# Designing a minibinder against a bacterial cupin domain

A phenylalanine on a loop is the landmark of this site, with a glutamate next to it and beta strands nearby. The target is a bacterial (S)-ureidoglycine aminohydrolase cupin domain-containing protein, possibly just one domain of it. All structures and binding outcomes here are computed, and none has been tested experimentally.

Target sequence: MELSKSNLFTWPIWSCKVSEFPWTYGDKESCYLLEGEVIVTTAFEEVKIQAGDFVVFPKGLSCRWNVLNPVRKHYSFG

Starting binder, 94 residues: GNNPAFDAMLDTVEDVAKLLSDEDRKEMIEKFKKAYKEFMKKMEKKLKKEEKDPEAIREKLKKLKKYYGNFYVIIKIKKKKGGLTFEFFFQFSQ

Co-folded model of the target and the binder:
């Protein structure tokens, strides 16, 4: 991973099977997908996320997760 | 500043940029500014296509100021050959 000042591989791992659910971020979340494919939909955007992507979701964001392939990701809040 | 939505999103972008090399940080910030400008142009064009009345356009543009206070940016970073790619996705709420 090219995030040279990040120790992201020490962050906890979250797993999620194929599913679809709404989500509202209570805190900023930084995550790195190890496996899977997700479409995150907001009112204005459709964001495709897959293995190898580092994504930051801002505090307060409301969206919908559509997990198309089972996800495993490192994550950190704050 | 004079654009609170831009400033709030830039704060988020700068916070993430601290995880990068100095060279990648500079590139990320420059690409964010360009993406923000293109997004705002797209929103303005969308408003003008949906409304023909100049007073109604003016009123909808005033509502964009309200949305500026509730703007969110999703940041996506992906490794490519020779560096990183940066994508920015914009969301606002009422």
């Amino acid at each position: 991973m090219e995030l040279s000042k990040s120790n992201l591989f020490t962050w906890p791992i979250w797993s999620c099977k194929v599913s679809e659910f709404p989500w509202t971020y209570g805190d900023k979340e930084s995550c790195y997908l190890l496996e899977g494919e997700v479409i995150v939909t907001t009112a204005f955007e459709e964001v495709k996320i897959q293995a190898g992507d580092f994504v930051v979701f801002p505090k307060g964001l409301s969206c919908r997760w559509n997990v198309l392939n089972p996800v495993r990701k490192h994550y950190s809040f704050g | 500043g004079n654009n609170p939505a831009f400033d709030a999103m830039l704060d988020t972008v700068e916070d993430v940029a601290k995880l990068l090399s100095d060279e990648d940080r500079k590139e990320m910030i420059e690409k964010f500014k360009k993406a923000y400008k293109e997004f705002m142009k797209k929103m303005e064009k969308k408003l003008k296509k949906e409304e023909k009345d100049p007073e109604a356009i003016r009123e909808k543009l005033k509502k964009l100021k309200k949305y500026y206070g509730n703007f969110y940016v999703i940041i996506k970073i992906k490794k490519k050959k020779g560096g990183l790619t940066f994508e920015f996705f914009f969301q606002f709420s009422q």

Substitutions are always in the binder. Each candidate is built from and compared with the parent, the best design so far.

## Candidate 1

With lysine in place of Leu19 and Leu84, and histidine in place of Lys76, would predicted binding get stronger?

Result: No, it would weaken sharply. The binder shifts pose. Position 19, in the first helix, loses its packing on target Ser6 and Phe54. His76 hydrogen-bonds to target Asp53 but gives up lysine's salt bridge.

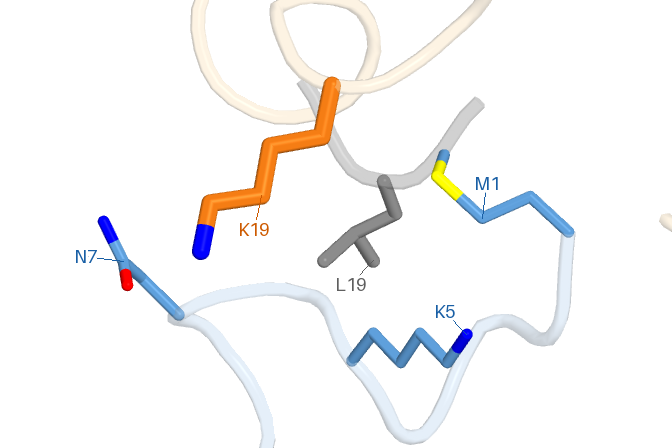
Lysine (orange) in place of Leu19 (gray, overlaid on the new pose), near target Met1, Lys5 and Asn7 (blue). Only one of the repeated predictions is pictured each time, with dashes for its possible hydrogen bonds; the text goes by what most predictions agree on, which may be fewer bonds.

## Candidate 2

Would you keep a variant with proline in place of Ser21, isoleucine in place of Leu61, alanine in place of Ile74 and valine in place of Phe89?

Result: Drop it; predicted binding suffers badly. Ala74, on the first strand, still touches target Phe57 but not target Leu61. Val89 offers target Val47 less surface, so thinner hydrophobic packing may be responsible.

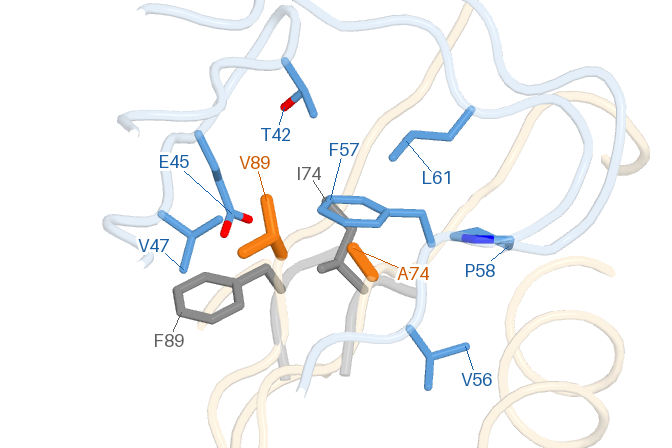
Alanine in place of Ile74 and valine in place of Phe89, near target Val47, Phe57 and Leu61.

## Candidate 3

Does arginine in place of Lys42 and Lys78, with leucine in place of Lys48 and threonine in place of Gln91, impair predicted binding?

Result: No, it improves binding, and this becomes the parent. Arg42, in the second helix, forms a salt bridge with target Glu45, as Arg78 does with target Asp53. Arginine's reach plausibly helps, since neither lysine made steady contact. Thr91 retains hydrogen bonds to target Thr42 and Ala43, while Leu48 makes no steady contact.

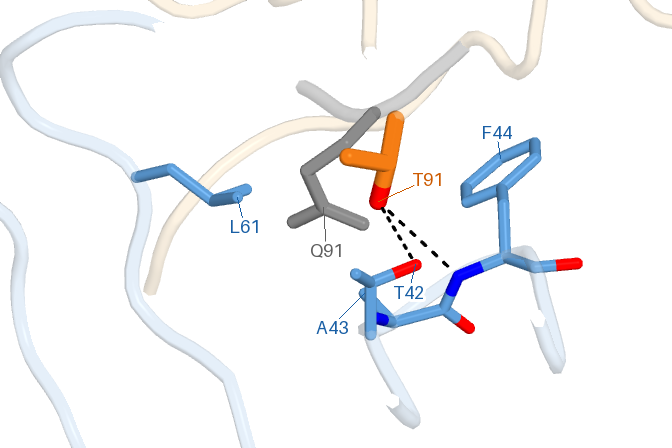
Threonine in place of Gln91, beside target Thr42, Ala43 and Phe44.

## Candidate 4

With valine in place of Leu20, glutamine in place of Tyr72 and asparagine in place of Leu84, would predicted binding get stronger?

Result: No, it would stay about the same, and the parent stands. Packing on target Glu2 and Leu3 fades, while Gln72 gains a hydrogen bond to the backbone of target Lys59.

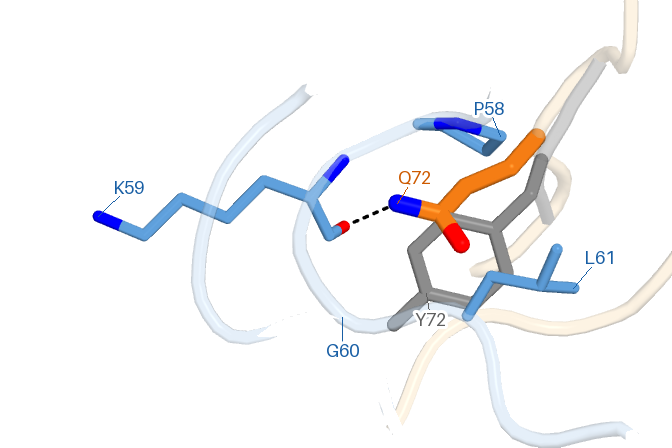
Glutamine in place of Tyr72, beside target Pro58 and Lys59.

## Candidate 5

Would you keep methionine in place of Ile75, tyrosine in place of Ile77 and alanine in place of Leu84?

Result: Drop them; predicted binding suffers. The first strand still pairs with target Phe54 and Val56, and Tyr77 reaches target Leu3, but Ala84 loses target Glu2. The contacts give no clear cause.

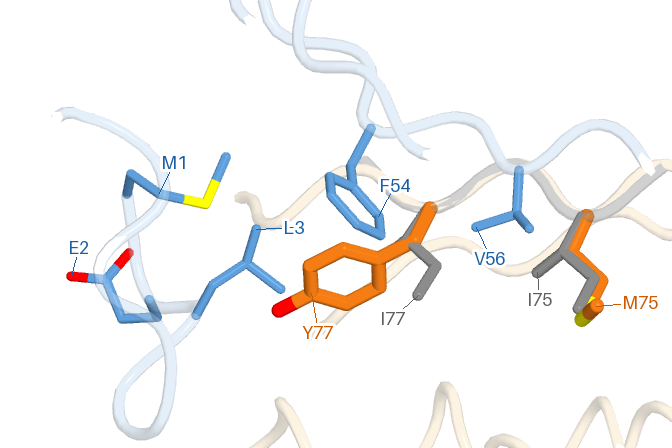
Tyrosine in place of Ile77 and methionine in place of Ile75, near target Leu3, Phe54 and Val56.

## Candidate 6

Does tyrosine in place of Leu19 and Lys76, with methionine in place of Ile74 and arginine in place of Phe92, impair predicted binding?

Result: Yes, binding is impaired. Met74 and Tyr76 both reach target Val47 and Ile49, but Met74 leaves target Leu61 and Tyr19 leaves target Phe54. Added contacts need not mean a better fit.

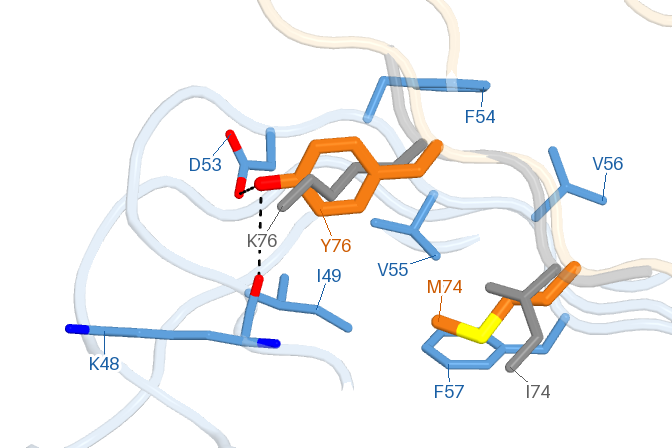
Tyrosine in place of Lys76 and methionine in place of Ile74, near target Ile49, Asp53 and Val55.

## Candidate 7

With tyrosine in place of Met43, glycine in place of Asn70 and histidine in place of Tyr72, would predicted binding get stronger?

Result: Yes, it would, making this the parent. His72 keeps its packing on target Pro58 and Gly60, adds target Leu61 and hydrogen-bonds to the Gly60 backbone. Tyr43 sets a ring against the landmark, target Phe44. Gly70 has no steady contact, and individual contributions cannot be separated.

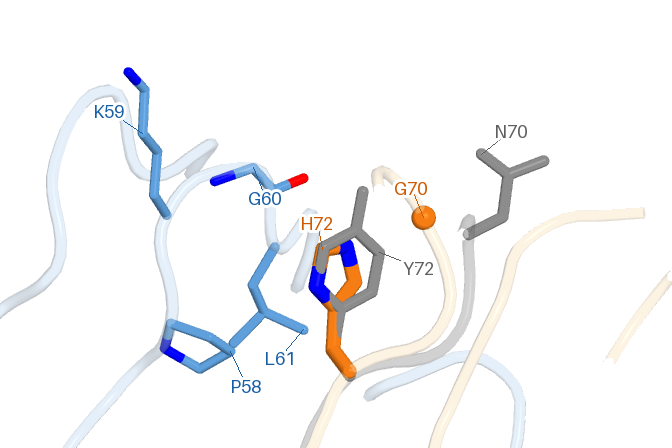
Histidine in place of Tyr72 and glycine in place of Asn70, near target Pro58, Gly60 and Leu61.

## Candidate 8

Would you keep tyrosine in place of His72 and Phe89, with alanine in place of Thr91?

Result: Drop them; predicted binding suffers. Lacking a hydroxyl, Ala91 on the second strand loses the hydrogen bonds to target Thr42 and Ala43. The bond from position 72 to target Gly60 also disappears.

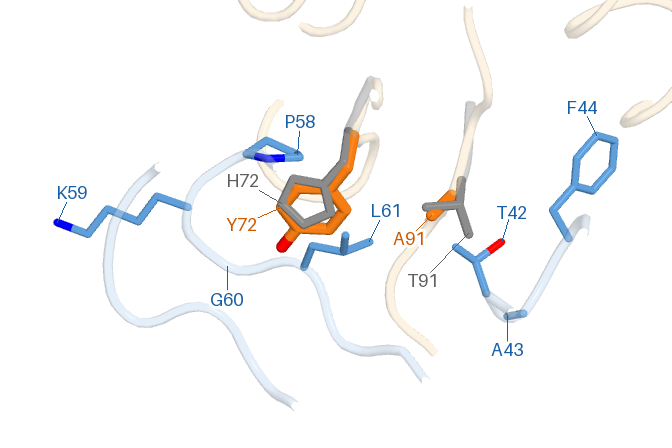
Tyrosine in place of His72 and alanine in place of Thr91, near target Thr42, Ala43 and Gly60.

## Candidate 9

Does proline in place of Leu19, lysine in place of Phe39, asparagine in place of Ile74 and leucine in place of Phe90 impair predicted binding?

Result: Yes, severely. No reliable pose emerges. Proline may disrupt the first helix, while polar replacements probably suit neither Phe39's seat on target Phe44 nor Ile74's on target Phe57 and Leu61.

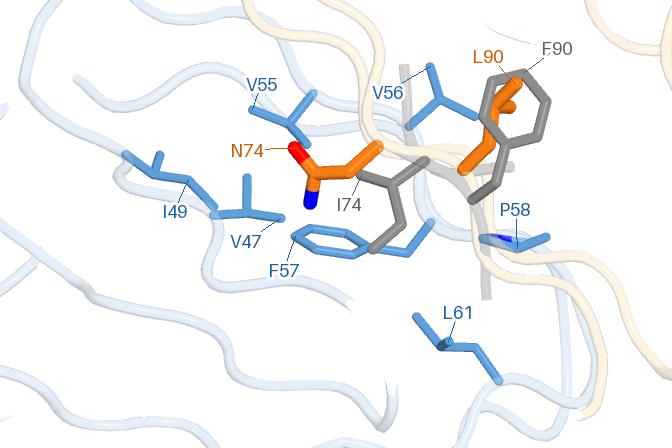
Asparagine in place of Ile74 and leucine in place of Phe90, overlaid on the parent's pose near target Phe57 and Leu61.

## Candidate 10

With leucine in place of Tyr43, tyrosine in place of His72, aspartate in place of Thr91 and proline in place of Phe92, would predicted binding get stronger?

Result: No, it would barely change, so the parent stays. Leu43 and Pro92 still pack on target Phe44. Asp91 and Tyr72 preserve the hydrogen bonds missing in candidate 8, suggesting these bonds matter more than residue identity.

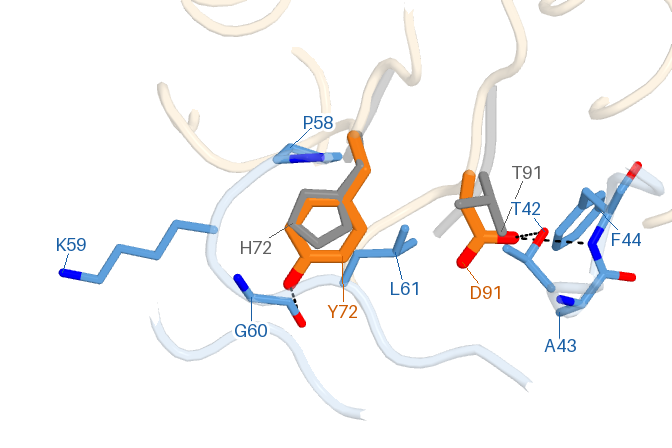
Tyrosine in place of His72 and aspartate in place of Thr91, near target Thr42, Phe44 and Gly60.

## Candidate 11

Would you keep glutamate in place of Leu19, methionine in place of Leu20, and tryptophan in place of Ile77 and Gln94?

Result: Either way; predicted binding hardly shifts, and the parent remains. Positions 19 and 20 lose their packing, but Trp77 spreads across target Leu3, Phe54 and Val56, perhaps compensating.

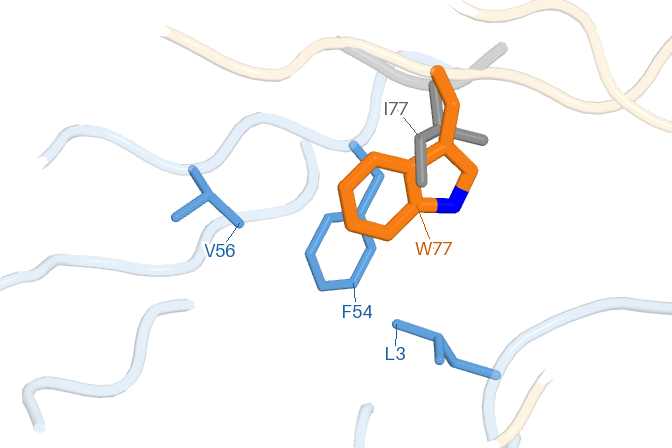
Tryptophan in place of Ile77, against target Leu3, Phe54 and Val56.

## Candidate 12

Does histidine in place of Phe39, tyrosine in place of Ile75 and proline in place of Ile77 impair predicted binding?

Result: Yes, drastically. The binder cannot be placed with confidence. In the parent, Ile75 and Ile77 pair backbone to backbone with target Val56 and Phe54. Proline has no amide hydrogen and probably breaks that pairing.

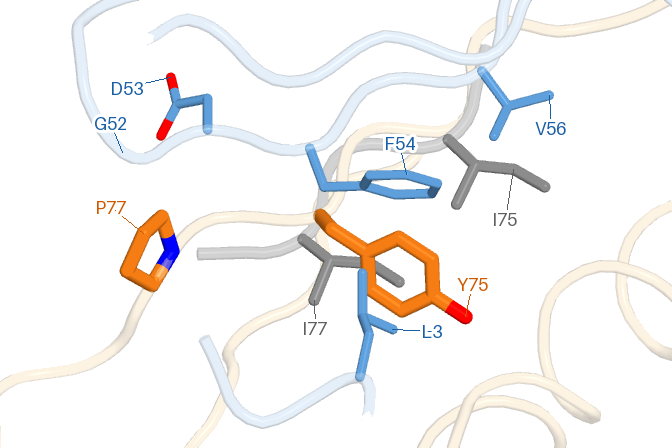
Tyrosine in place of Ile75 and proline in place of Ile77, overlaid on the parent's pose near target Phe54 and Val56.

## Candidate 13

With isoleucine in place of Arg42 and Phe90, leucine in place of Arg78 and serine in place of Phe89, would predicted binding get stronger?

Result: No, it would weaken instead. Both arginine salt bridges vanish, although Lys76 now pairs with target Asp53. Ser89 hydrogen-bonds to target Glu45 but no longer covers target Val47.

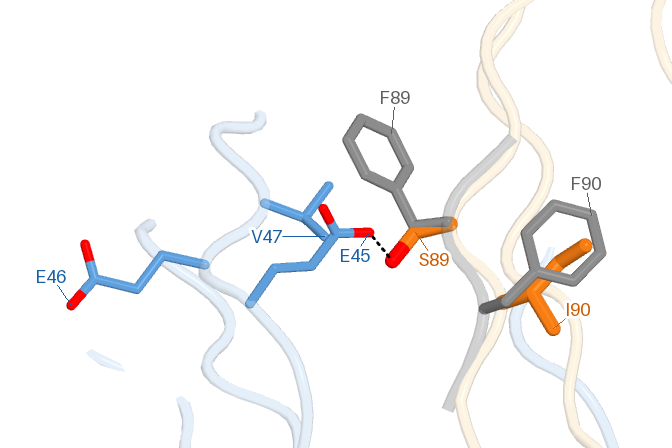
Serine in place of Phe89 and isoleucine in place of Phe90, near target Glu45 and Val47.

## Candidate 14

Would you keep histidine in place of Arg42, tyrosine in place of Ile77 and lysine in place of Phe89?

Result: Drop them; predicted binding suffers. Lys89 takes over the salt bridge to target Glu45, and Tyr77 reaches target Leu3. These gains apparently fail to offset losses that include Phe39's packing on target Phe44.

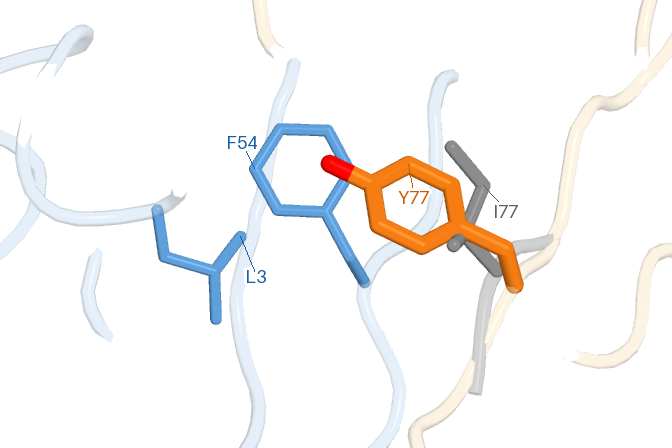
Tyrosine in place of Ile77, against target Leu3 and Phe54.

## Candidate 15

Does phenylalanine in place of Arg42, glutamine in place of Lys79 and threonine in place of Leu84 impair predicted binding?

Result: Yes, binding is impaired. Phe42 trades the salt bridge with target Glu45 for packing on target Phe44, possibly a poor exchange. Gln79 hydrogen-bonds to the backbone of target Leu3, while Thr84 loses target Glu2.

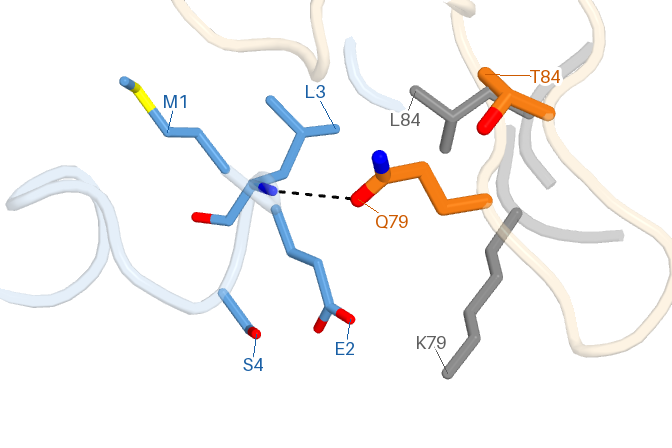
Glutamine in place of Lys79 and threonine in place of Leu84, near target Glu2 and Leu3.

## Candidate 16

With methionine in place of Phe39, arginine in place of Gly83 and glutamine in place of Thr91, would predicted binding get stronger?

Result: No, it would weaken. Gln91 keeps the hydrogen bonds to target Thr42 and Ala43, but neither it nor Met39 packs on target Phe44. Arg42 also loses its salt bridge, though it is unchanged itself.

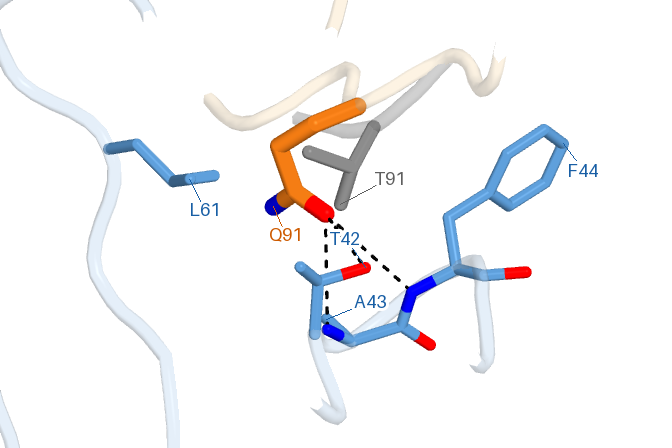
Glutamine in place of Thr91, beside target Thr42, Ala43 and Leu61.

## Candidate 17

Would you keep lysine in place of Ile75, glutamate in place of Lys76 and valine in place of Phe92?

Result: Drop them; predicted binding suffers greatly. No dependable pose is found. In the parent's arrangement, Glu76 would likely repel target Asp53, and Lys75 would bring charge against hydrophobic target Val56.

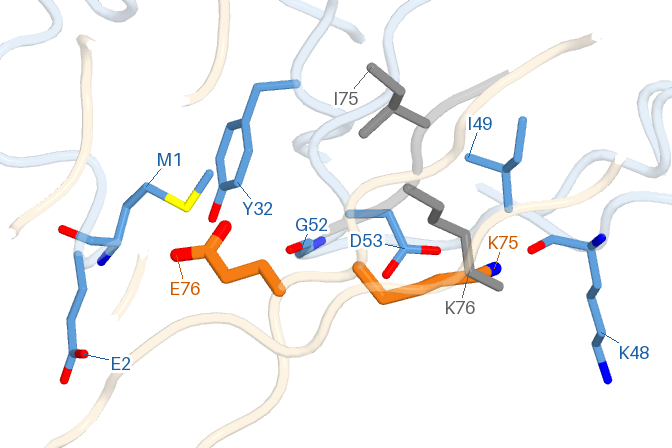
Glutamate in place of Lys76 and lysine in place of Ile75, overlaid on the parent's pose near target Lys48 and Asp53.

## What this target wants

The best design is candidate 7, which also carries the substitutions of candidate 3. Its modelled interface is confident, and it is predicted to bind far better than the starting binder.

Final sequence: GNNPAFDAMLDTVEDVAKLLSDEDRKEMIEKFKKAYKEFMKRYEKKLLKEEKDPEAIREKLKKLKKYYGGFHVIIKIRKKKGGLTFEFFFTFSQ

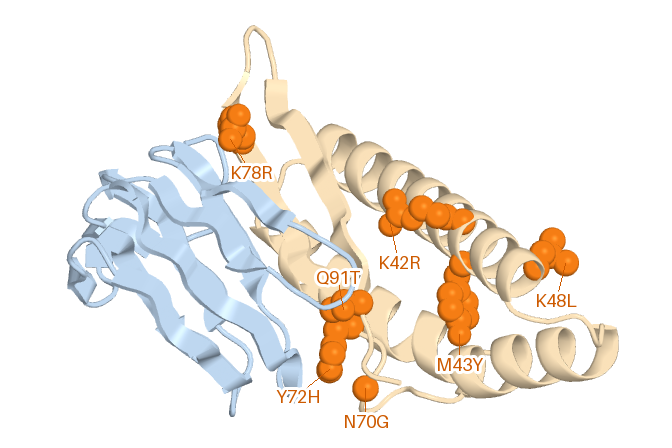
The final complex, with the target pale blue, the binder pale orange and side chains changed from the start as orange spheres.

The predictions favor a binder strand whose positions 75 and 77 pair with target Val56 and Phe54. They favor isoleucine at 74 and 75, a hydrophobic residue at 77, and phenylalanine at 89 over target Val47. Around target Phe44, they favor phenylalanine at 39 and side chains that can pack against its ring at 43 and 92.

Among polar contacts, the models prefer arginine at 42 facing target Glu45, and Lys76 and Arg78 near target Asp53. Hydrogen-bonding residues suit positions 72 and 91, with histidine and threonine in the best design.

Because substitutions came in groups, each preference is an inference. With that caution, the predictions argue against proline in the pairing strand, negative charge near target Asp53, and small or polar replacements at 74 and 89.